# Side-chain replacements in a minibinder against MshK

The target is the MSHA biogenesis protein MshK from the Telluria group.

Target sequence: MAVLLSAPCYASSSSESNSSSINVSDEQSVATIKGRAGIAVIQGDKVELDRRTVYVNGLSYGKVPDLCEIQYIVTKTARTLYVDGKPRSPAAK

Starting minibinder: SLARALRQIREAFEVIRLQIERDVGKDVADRVMANREPEVTVTAEDGTVVTLRRRYDPEEETLNLDLTITARDGSVTNTVELRGISAAALLAN

The predicted pose of the binder on its target:
């Protein structure tokens, strides 16, 4: 039954929801990106999740799982990226 | 502080503008960003609909921005939450 197999793609495949959150405090600022894509700018740094790759200021921090949680934490002394709770270094494979 | 909150508000709206510009076009981005109403809807020439909602909760000190881009083949919703935004920072923006 080829008719049932040719159902319109536009009706079913494309509803996507992504979120980001920035929490601003005197001690630290935290950016969180959830979903498949997102951009957050925090304390002058641009964090981008795009096509399963996470970038900070254009520098790749490597591949990430589909539908992951990215956190970027800025303190007075450090800026640290987390992918699903685990710290990540730039493009170290 | 007030300066950090103002910076974060400006950065969040710039992220929104860049997302619309990338996915739809500069003209639509300019039209959406020029309108300060709590909900703005702009329809692009190809029929793509862009809606930006902005909501502020003074008790939680939280600004929420919801961007929905609906094309013929589906929609993407990106939500941005800014926590730690005083009413003074919002009014000064």

All structures and binding effects described here are computed estimates, and only experiments could confirm them.

## The binder's fourth strand and its surroundings

The T79I mutant is expected to be a much weaker binder than its parent, the starting design. Thr79 lies in the binder's fourth strand, where its backbone hydrogen-bonds to the target's Asn18 and Ser20. With isoleucine, no reliable binding arrangement emerges. Both side chains branch at the beta carbon and suit a strand, so the problem may be a larger, nonpolar group beside a polar stretch of target.

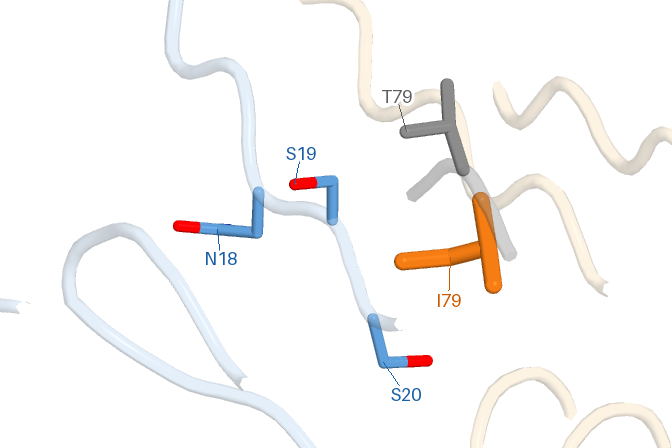
T79I beside the target's Asn18, Ser19 and Ser20, with the old side chain in gray, the new one in orange and target residues in blue. These views use one predicted model apiece and draw its polar contacts as dashes; only those that persist from model to model count as bonds in the text.

T70A ranks about level with the parent. This position in the binder's third strand makes no consistent contact with the target as either threonine or alanine, which probably explains the indifference. The parent, which changes only when a mutant improves on it, is kept.

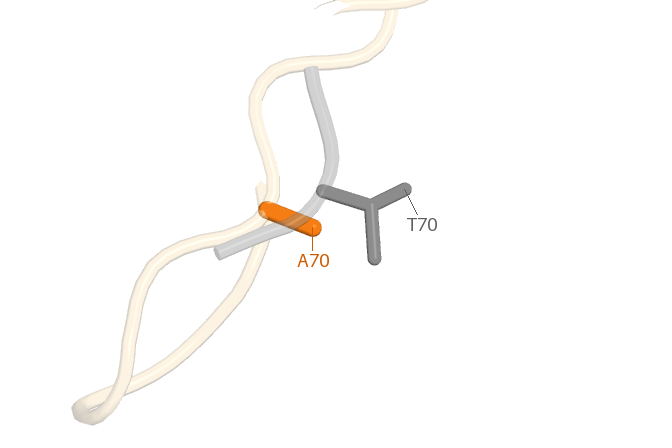
T70A, with no target residue near enough to be drawn.

Together, E11L and S75Y are predicted to destabilize the complex severely. In the parent, Glu11 of the first helix rests against the target's Val41, while Ser75, in the loop before the fourth strand, forms backbone hydrogen bonds with the target's Ser14 and Glu16. The mutant cannot be placed on the target with confidence. Either the lost charge or the bulky ring could be responsible.

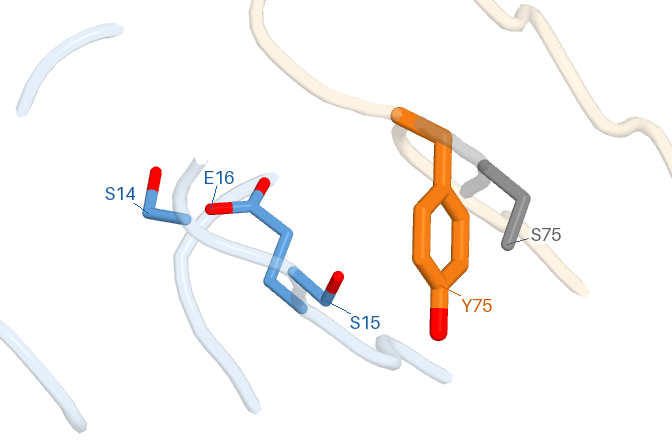
S75Y with the target's Ser14, Ser15 and Glu16.

T77N performs about as well as the parent in silico. The backbone of the binder's Thr77 pairs with the target's Glu16 and Asn18, and asparagine keeps only the Asn18 link. New contacts may compensate: the binder's Asn78 hydrogen-bonds to the target's Ser20, and its Val80 meets the target's Ile22. The replacement is not retained.

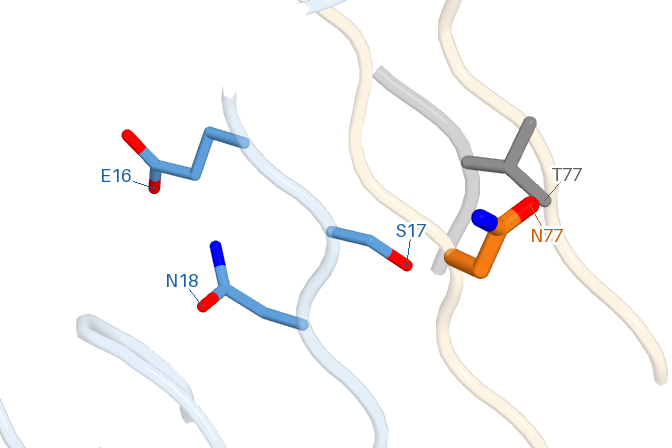
T77N near the target's Glu16, Ser17 and Asn18.

## The first helix and the strand beside it

The mutant combining Q8M and E81F ranks lower than the parent. The binder's helical Gln8 originally lies against the target's Val24. Its Glu81, in the fourth strand, pairs through the backbone with the target's Ser20 and Ile22 and also hydrogen-bonds to Ser21. Both replacements trade polar groups for hydrophobic ones, but the resulting model is too uncertain to show which matters.

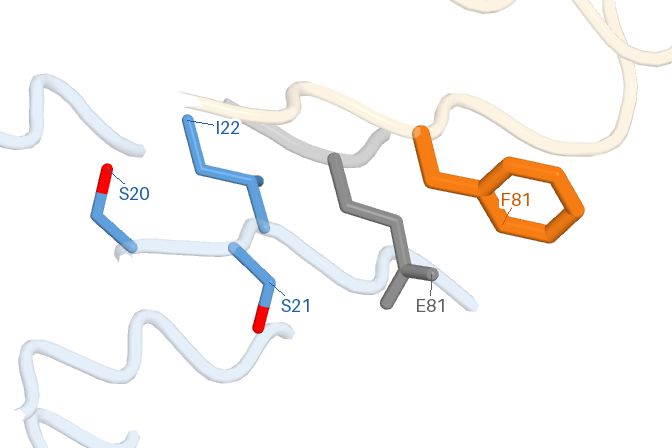
E81F alongside the target's Ser20, Ser21 and Ile22.

Q8R underperforms by a wide margin in silico. The binder's glutamine contacts the target's Val24, whereas the arginine mutant has no dependable docked structure. A long, charged side chain may be hard to accommodate against that hydrophobic residue, although no contacts are available to check the idea.

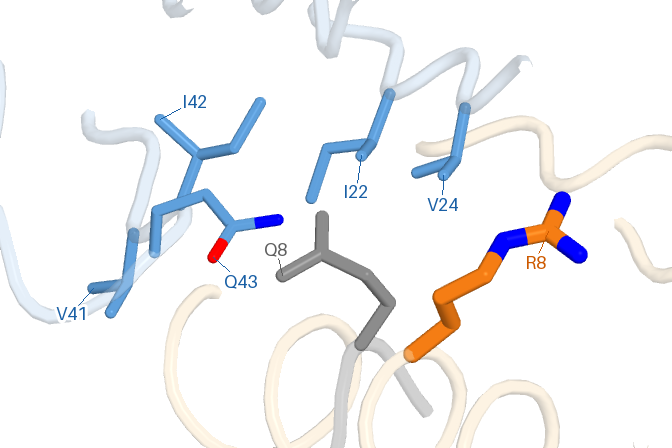
Q8R among the target's Ile22, Val24, Val41, Ile42 and Gln43.

V80I with E81N is predicted to leave the stability of the complex essentially unchanged, so neither is adopted. Binder position 80 only grazes the target's Ser20 with either side chain. Asn81 loses the hydrogen bond to the target's Ser21 but still lies against it and keeps the backbone pairing with Ser20 and Ile22. That side-chain bond therefore seems dispensable.

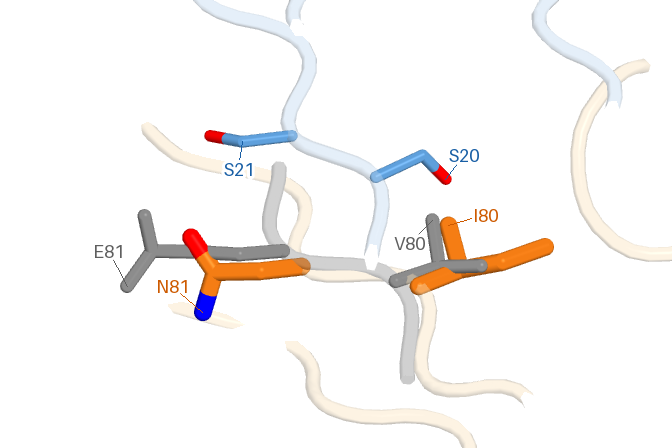
E81N and V80I next to the target's Ser20 and Ser21.

The pairing of S75T and T79I is expected to give a weaker binder. Both original residues make backbone hydrogen bonds to the target, Ser75 with Ser14 and Glu16, and Thr79 with Asn18 and Ser20. The mutant's placement is again uncertain. Since T79I does poorly alone, it is the likelier cause, and little can be concluded about Thr75.

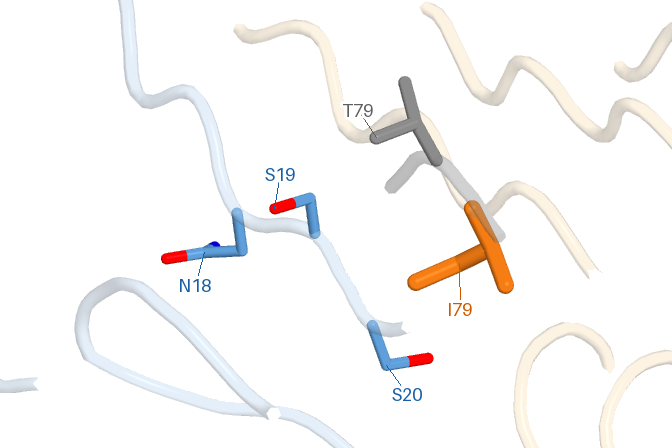
T79I with the target's Asn18, Ser19 and Ser20.

R4H ranks much the same as the parent, which stays in place. Near the start of the first helix, Arg4 forms a salt bridge with the target's Asp26 and a hydrogen bond to the backbone of Ser25. Histidine gives these up and leans on the target's Val24. Exposed salt bridges often contribute little because water competes for both partners, which may apply here.

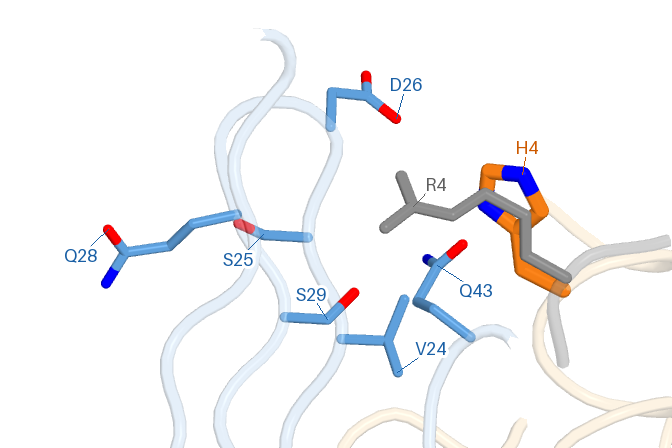
R4H near the target's Val24, Ser25 and Asp26.

## Along the paired strands

M33L together with E81R is predicted to stabilize the complex greatly. Position 33, in the binder's second helix, has no persistent target contact before or after. The backbone at position 81 changes partners from the target's Ser20 and Ile22 to Ile22 and Val24, and the arginine lies against Asn23. The strand pairing has thus slid by two residues, and the binder's Val15 now reaches the target's Ile22.

A positive charge may suit this somewhat acidic target segment, but Arg81 shows no salt bridge, and Leu33 could act through the binder's own packing. Neither can be credited alone. This double mutant becomes the parent.

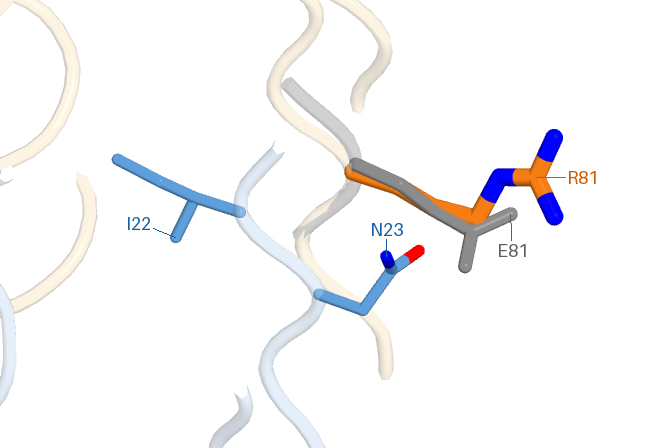
E81R by the target's Ile22 and Asn23, with the old binder superimposed on the new pose.

V80M underperforms the new parent in silico. In the fourth strand, Val80 now sits against the target's Ile22, while methionine merely brushes Ser20. The binder shifts, losing the contact of its Val15 with the target's Ile22 and those of its Leu18 and Arg22 with the target's Ile39. A compact, branched residue probably supports this arrangement better than a long, flexible one.

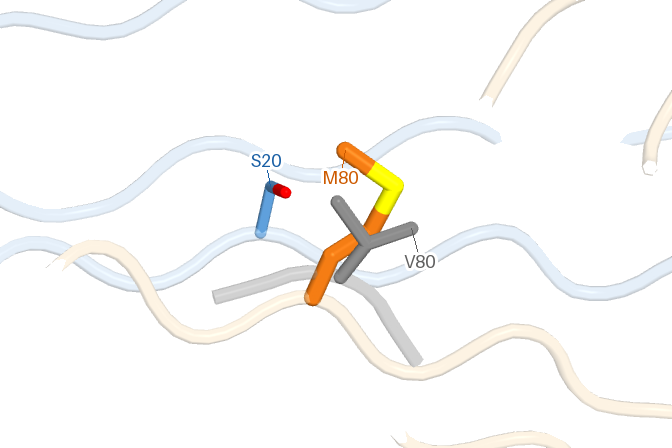
V80M near the target's Ser20, with the old binder overlaid on the new pose.

The mutant carrying E14S and S75P ranks far lower. The binder's Glu14 lightly touches the target's Val41, and serine makes no lasting contact. In the loop, Ser75 pairs with the target's Glu16 and Asn18, whereas proline keeps the Glu16 bond and rests on Ser15. The binder moves, and its Glu11 loses the target's Gln43. Proline lacks a backbone NH to donate, a plausible cause, though E14S may contribute.

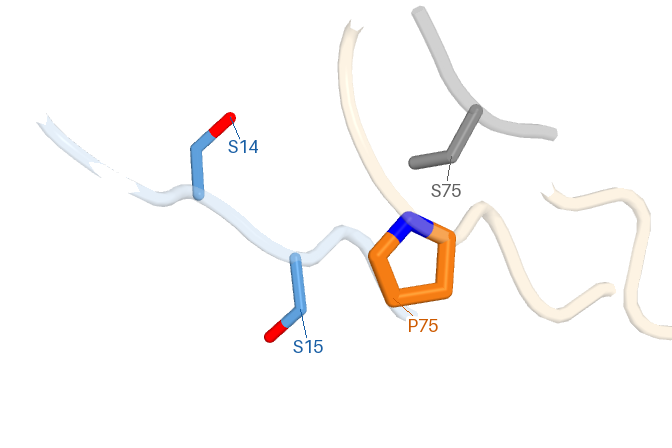
S75P beside the target's Ser14 and Ser15, with the old binder laid over the new pose.

T79Y is predicted to destabilize the complex. In this parent, Thr79 pairs with the target's Ser20 and Ile22 and nestles against Ser21. Tyrosine retains only the Ser20 backbone link, and the binder's Arg22 also leaves the target's Ile39. Considered alongside isoleucine, this suggests that position 79 prefers a small polar side chain. A hydroxyl on a large ring does not appear to substitute.

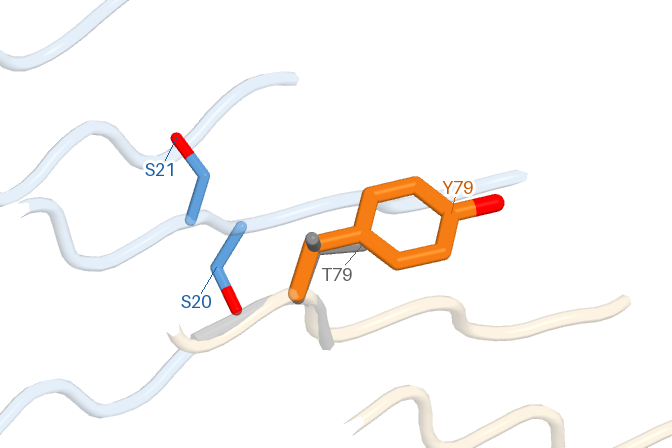
T79Y next to the target's Ser20 and Ser21.

## Around the target's Ile39 and Val41

L18A is expected to be a far weaker binder. Leu18 projects from the first helix onto the target's Ile39, which alanine scarcely reaches. One helical turn away, the binder's Val15 also loses the target's Ile22 and Ile39. Shortening the leucine seems to loosen a whole hydrophobic cluster, a loss that a new hydrogen bond from the binder's Arg83 to the target's Asn23 does not offset.

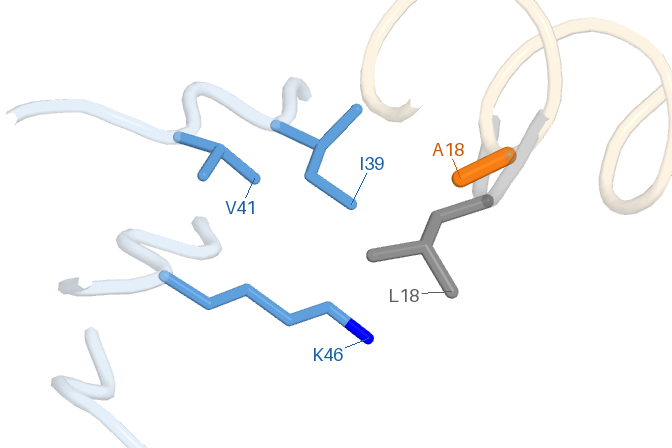
L18A facing the target's Ile39, Val41 and Lys46.

V15K combined with R72Y underperforms heavily in silico. The binder's Val15 is surrounded by the target's Ile22, Ile39, Ala40 and Val41. Lysine loses Ile22 and Val41, instead hydrogen-bonding to the target's Ser20 and the Ile39 backbone, and the strand pairing slips. The loop residue Arg72 only skims the target's Ala11 and Ser12, and tyrosine has no regular partner. The long, charged lysine is the more plausible cause, but it is not tested alone.

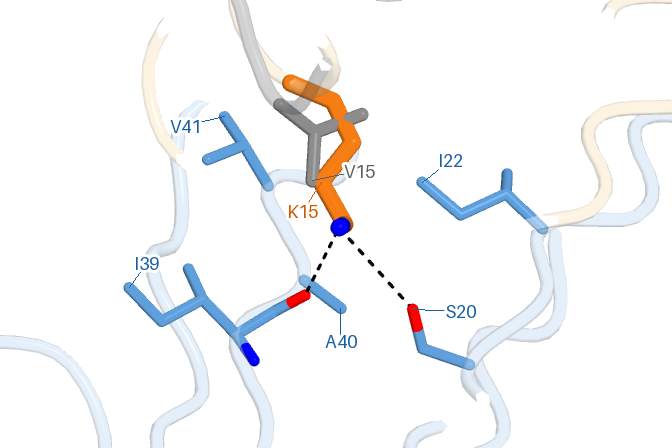
V15K among the target's Ser20, Ile22, Ile39, Ala40 and Val41.

R72K ranks on a par with the parent and is not kept. Lysine preserves the binder loop's charge while losing arginine's faint contact with the target's Ala11 and Ser12, which apparently contributes little.

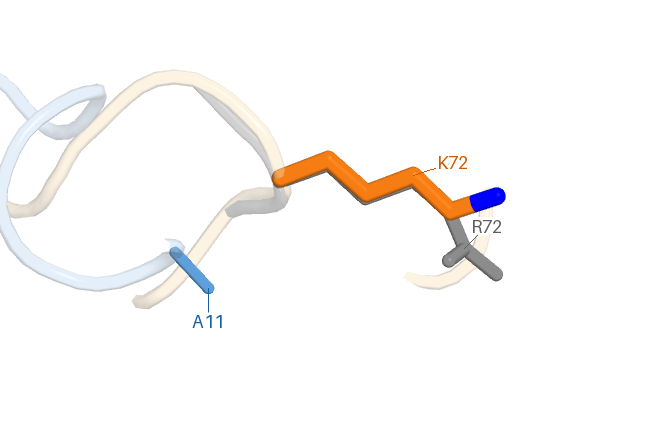
R72K near the target's Ala11.

V15T is predicted to stabilize the complex substantially. Threonine gives up some of valine's packing but stays against the target's Ile22, and it hydrogen-bonds to the backbone of the target's Val41. The binder's Asn78 also gains a hydrogen bond to the target's Ser20. Threonine has nearly valine's shape, so it can probably satisfy a backbone polar group within a space that suits lysine poorly. This mutant is the next parent.

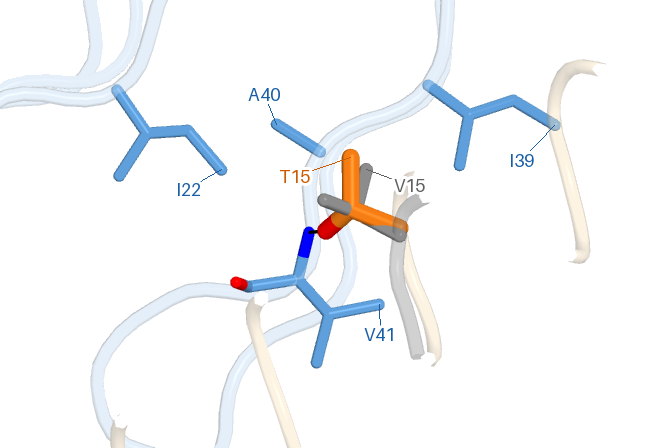
V15T with the target's Ile22, Ile39, Ala40 and Val41.

## Where the loop enters the fourth strand

T77I outperforms the parent in silico. The binder's Thr77 pairs with the target's Asn18 and Ser20, while isoleucine keeps only Asn18. The binder repositions, and its Ser75 loses its backbone bonds to the target. On the helix, however, Gln19 gains hydrogen bonds to the target's Ser20 and Ile39 backbone, and Arg22 meets the target's Ala37. The benefit may come from this reseating, since the local contacts do not explain it. T77I is carried forward.

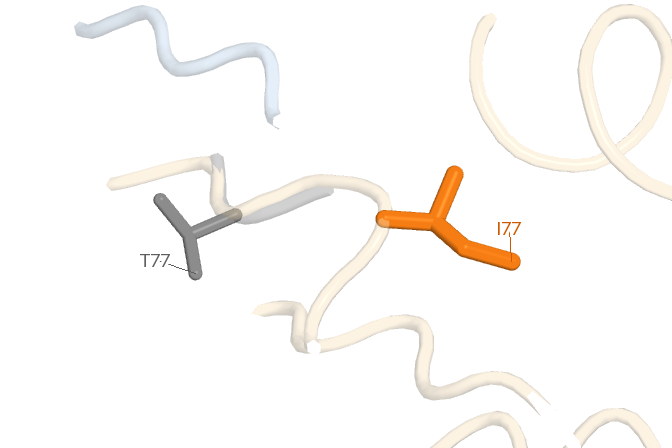
T77I, with the old binder superimposed on the new pose and no target residue close enough to draw.

V76I is expected to bind about as strongly as the parent. Valine and isoleucine at this binder loop position both make only glancing contact with the target's Ser17, so the extra carbon seems to have little to do. The replacement is left out.

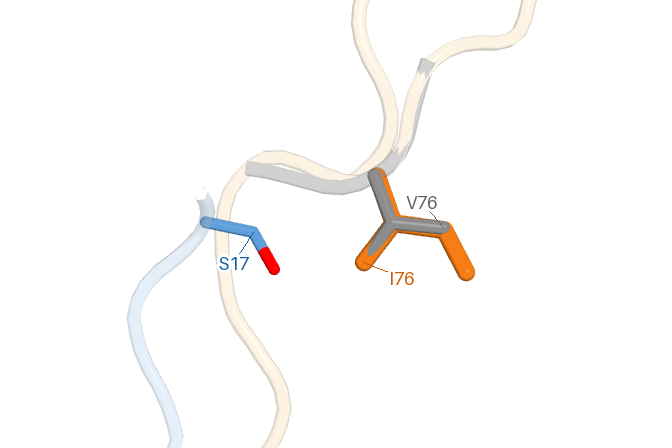
V76I beside the target's Ser17.

## The interface as a whole

The best design carries V15T, M33L, T77I and E81R. It ranks far higher than the starting design, and its interface is predicted with confidence.

Final minibinder: SLARALRQIREAFETIRLQIERDVGKDVADRVLANREPEVTVTAEDGTVVTLRRRYDPEEETLNLDLTITARDGSVINTVRLRGISAAALLAN

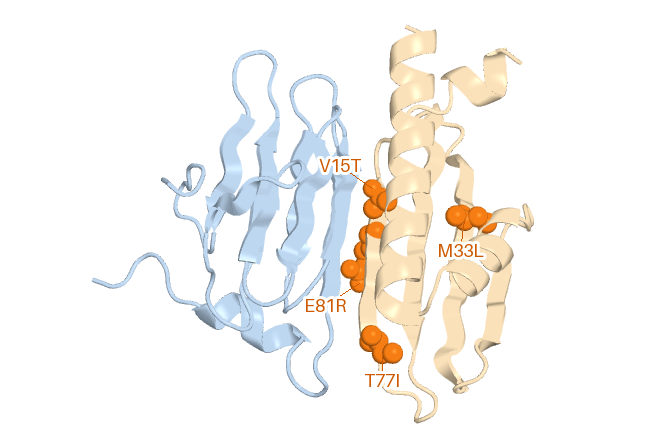
The final complex, with the target in pale blue, the binder in pale orange and side chains that differ from the start as orange spheres.

The predictions favor a binder that joins the target's strand through backbone hydrogen bonds and lays a helix across Ile22, Ile39 and Val41. Binder residues 77, 79, 81 and 83 pair with the target from Asn18 to Val24, with Arg81 back opposite Ser20 and Ile22, and Leu82 packs against the target's Ile22. The preferred side chains are isoleucine at 77, a small polar threonine at 79 and a compact valine at 80. Arg81 is supported only in combination with Leu33.

On the helix, the models favor a hydrophobic residue of leucine's size at 18 to cover the target's Ile39, and threonine at 15 to touch Ile22 while bonding to the Val41 backbone. Polar binder residues surround this center: Arg7 and Glu11 engage the target's Gln43, Gln19 reaches Ser20, and Arg22 forms salt bridges with Glu48 and Asp50. These are modelled contacts whose individual value is not isolated.

The predictions argue against isoleucine or tyrosine at binder position 79, methionine at 80, arginine at 8 and alanine at 18. Lysine at 15 and proline or tyrosine at 75 are also suspect, although each is seen only with a second replacement. The replacements R4H, T70A, R72K and V76I appear tolerated but offer no predicted gain.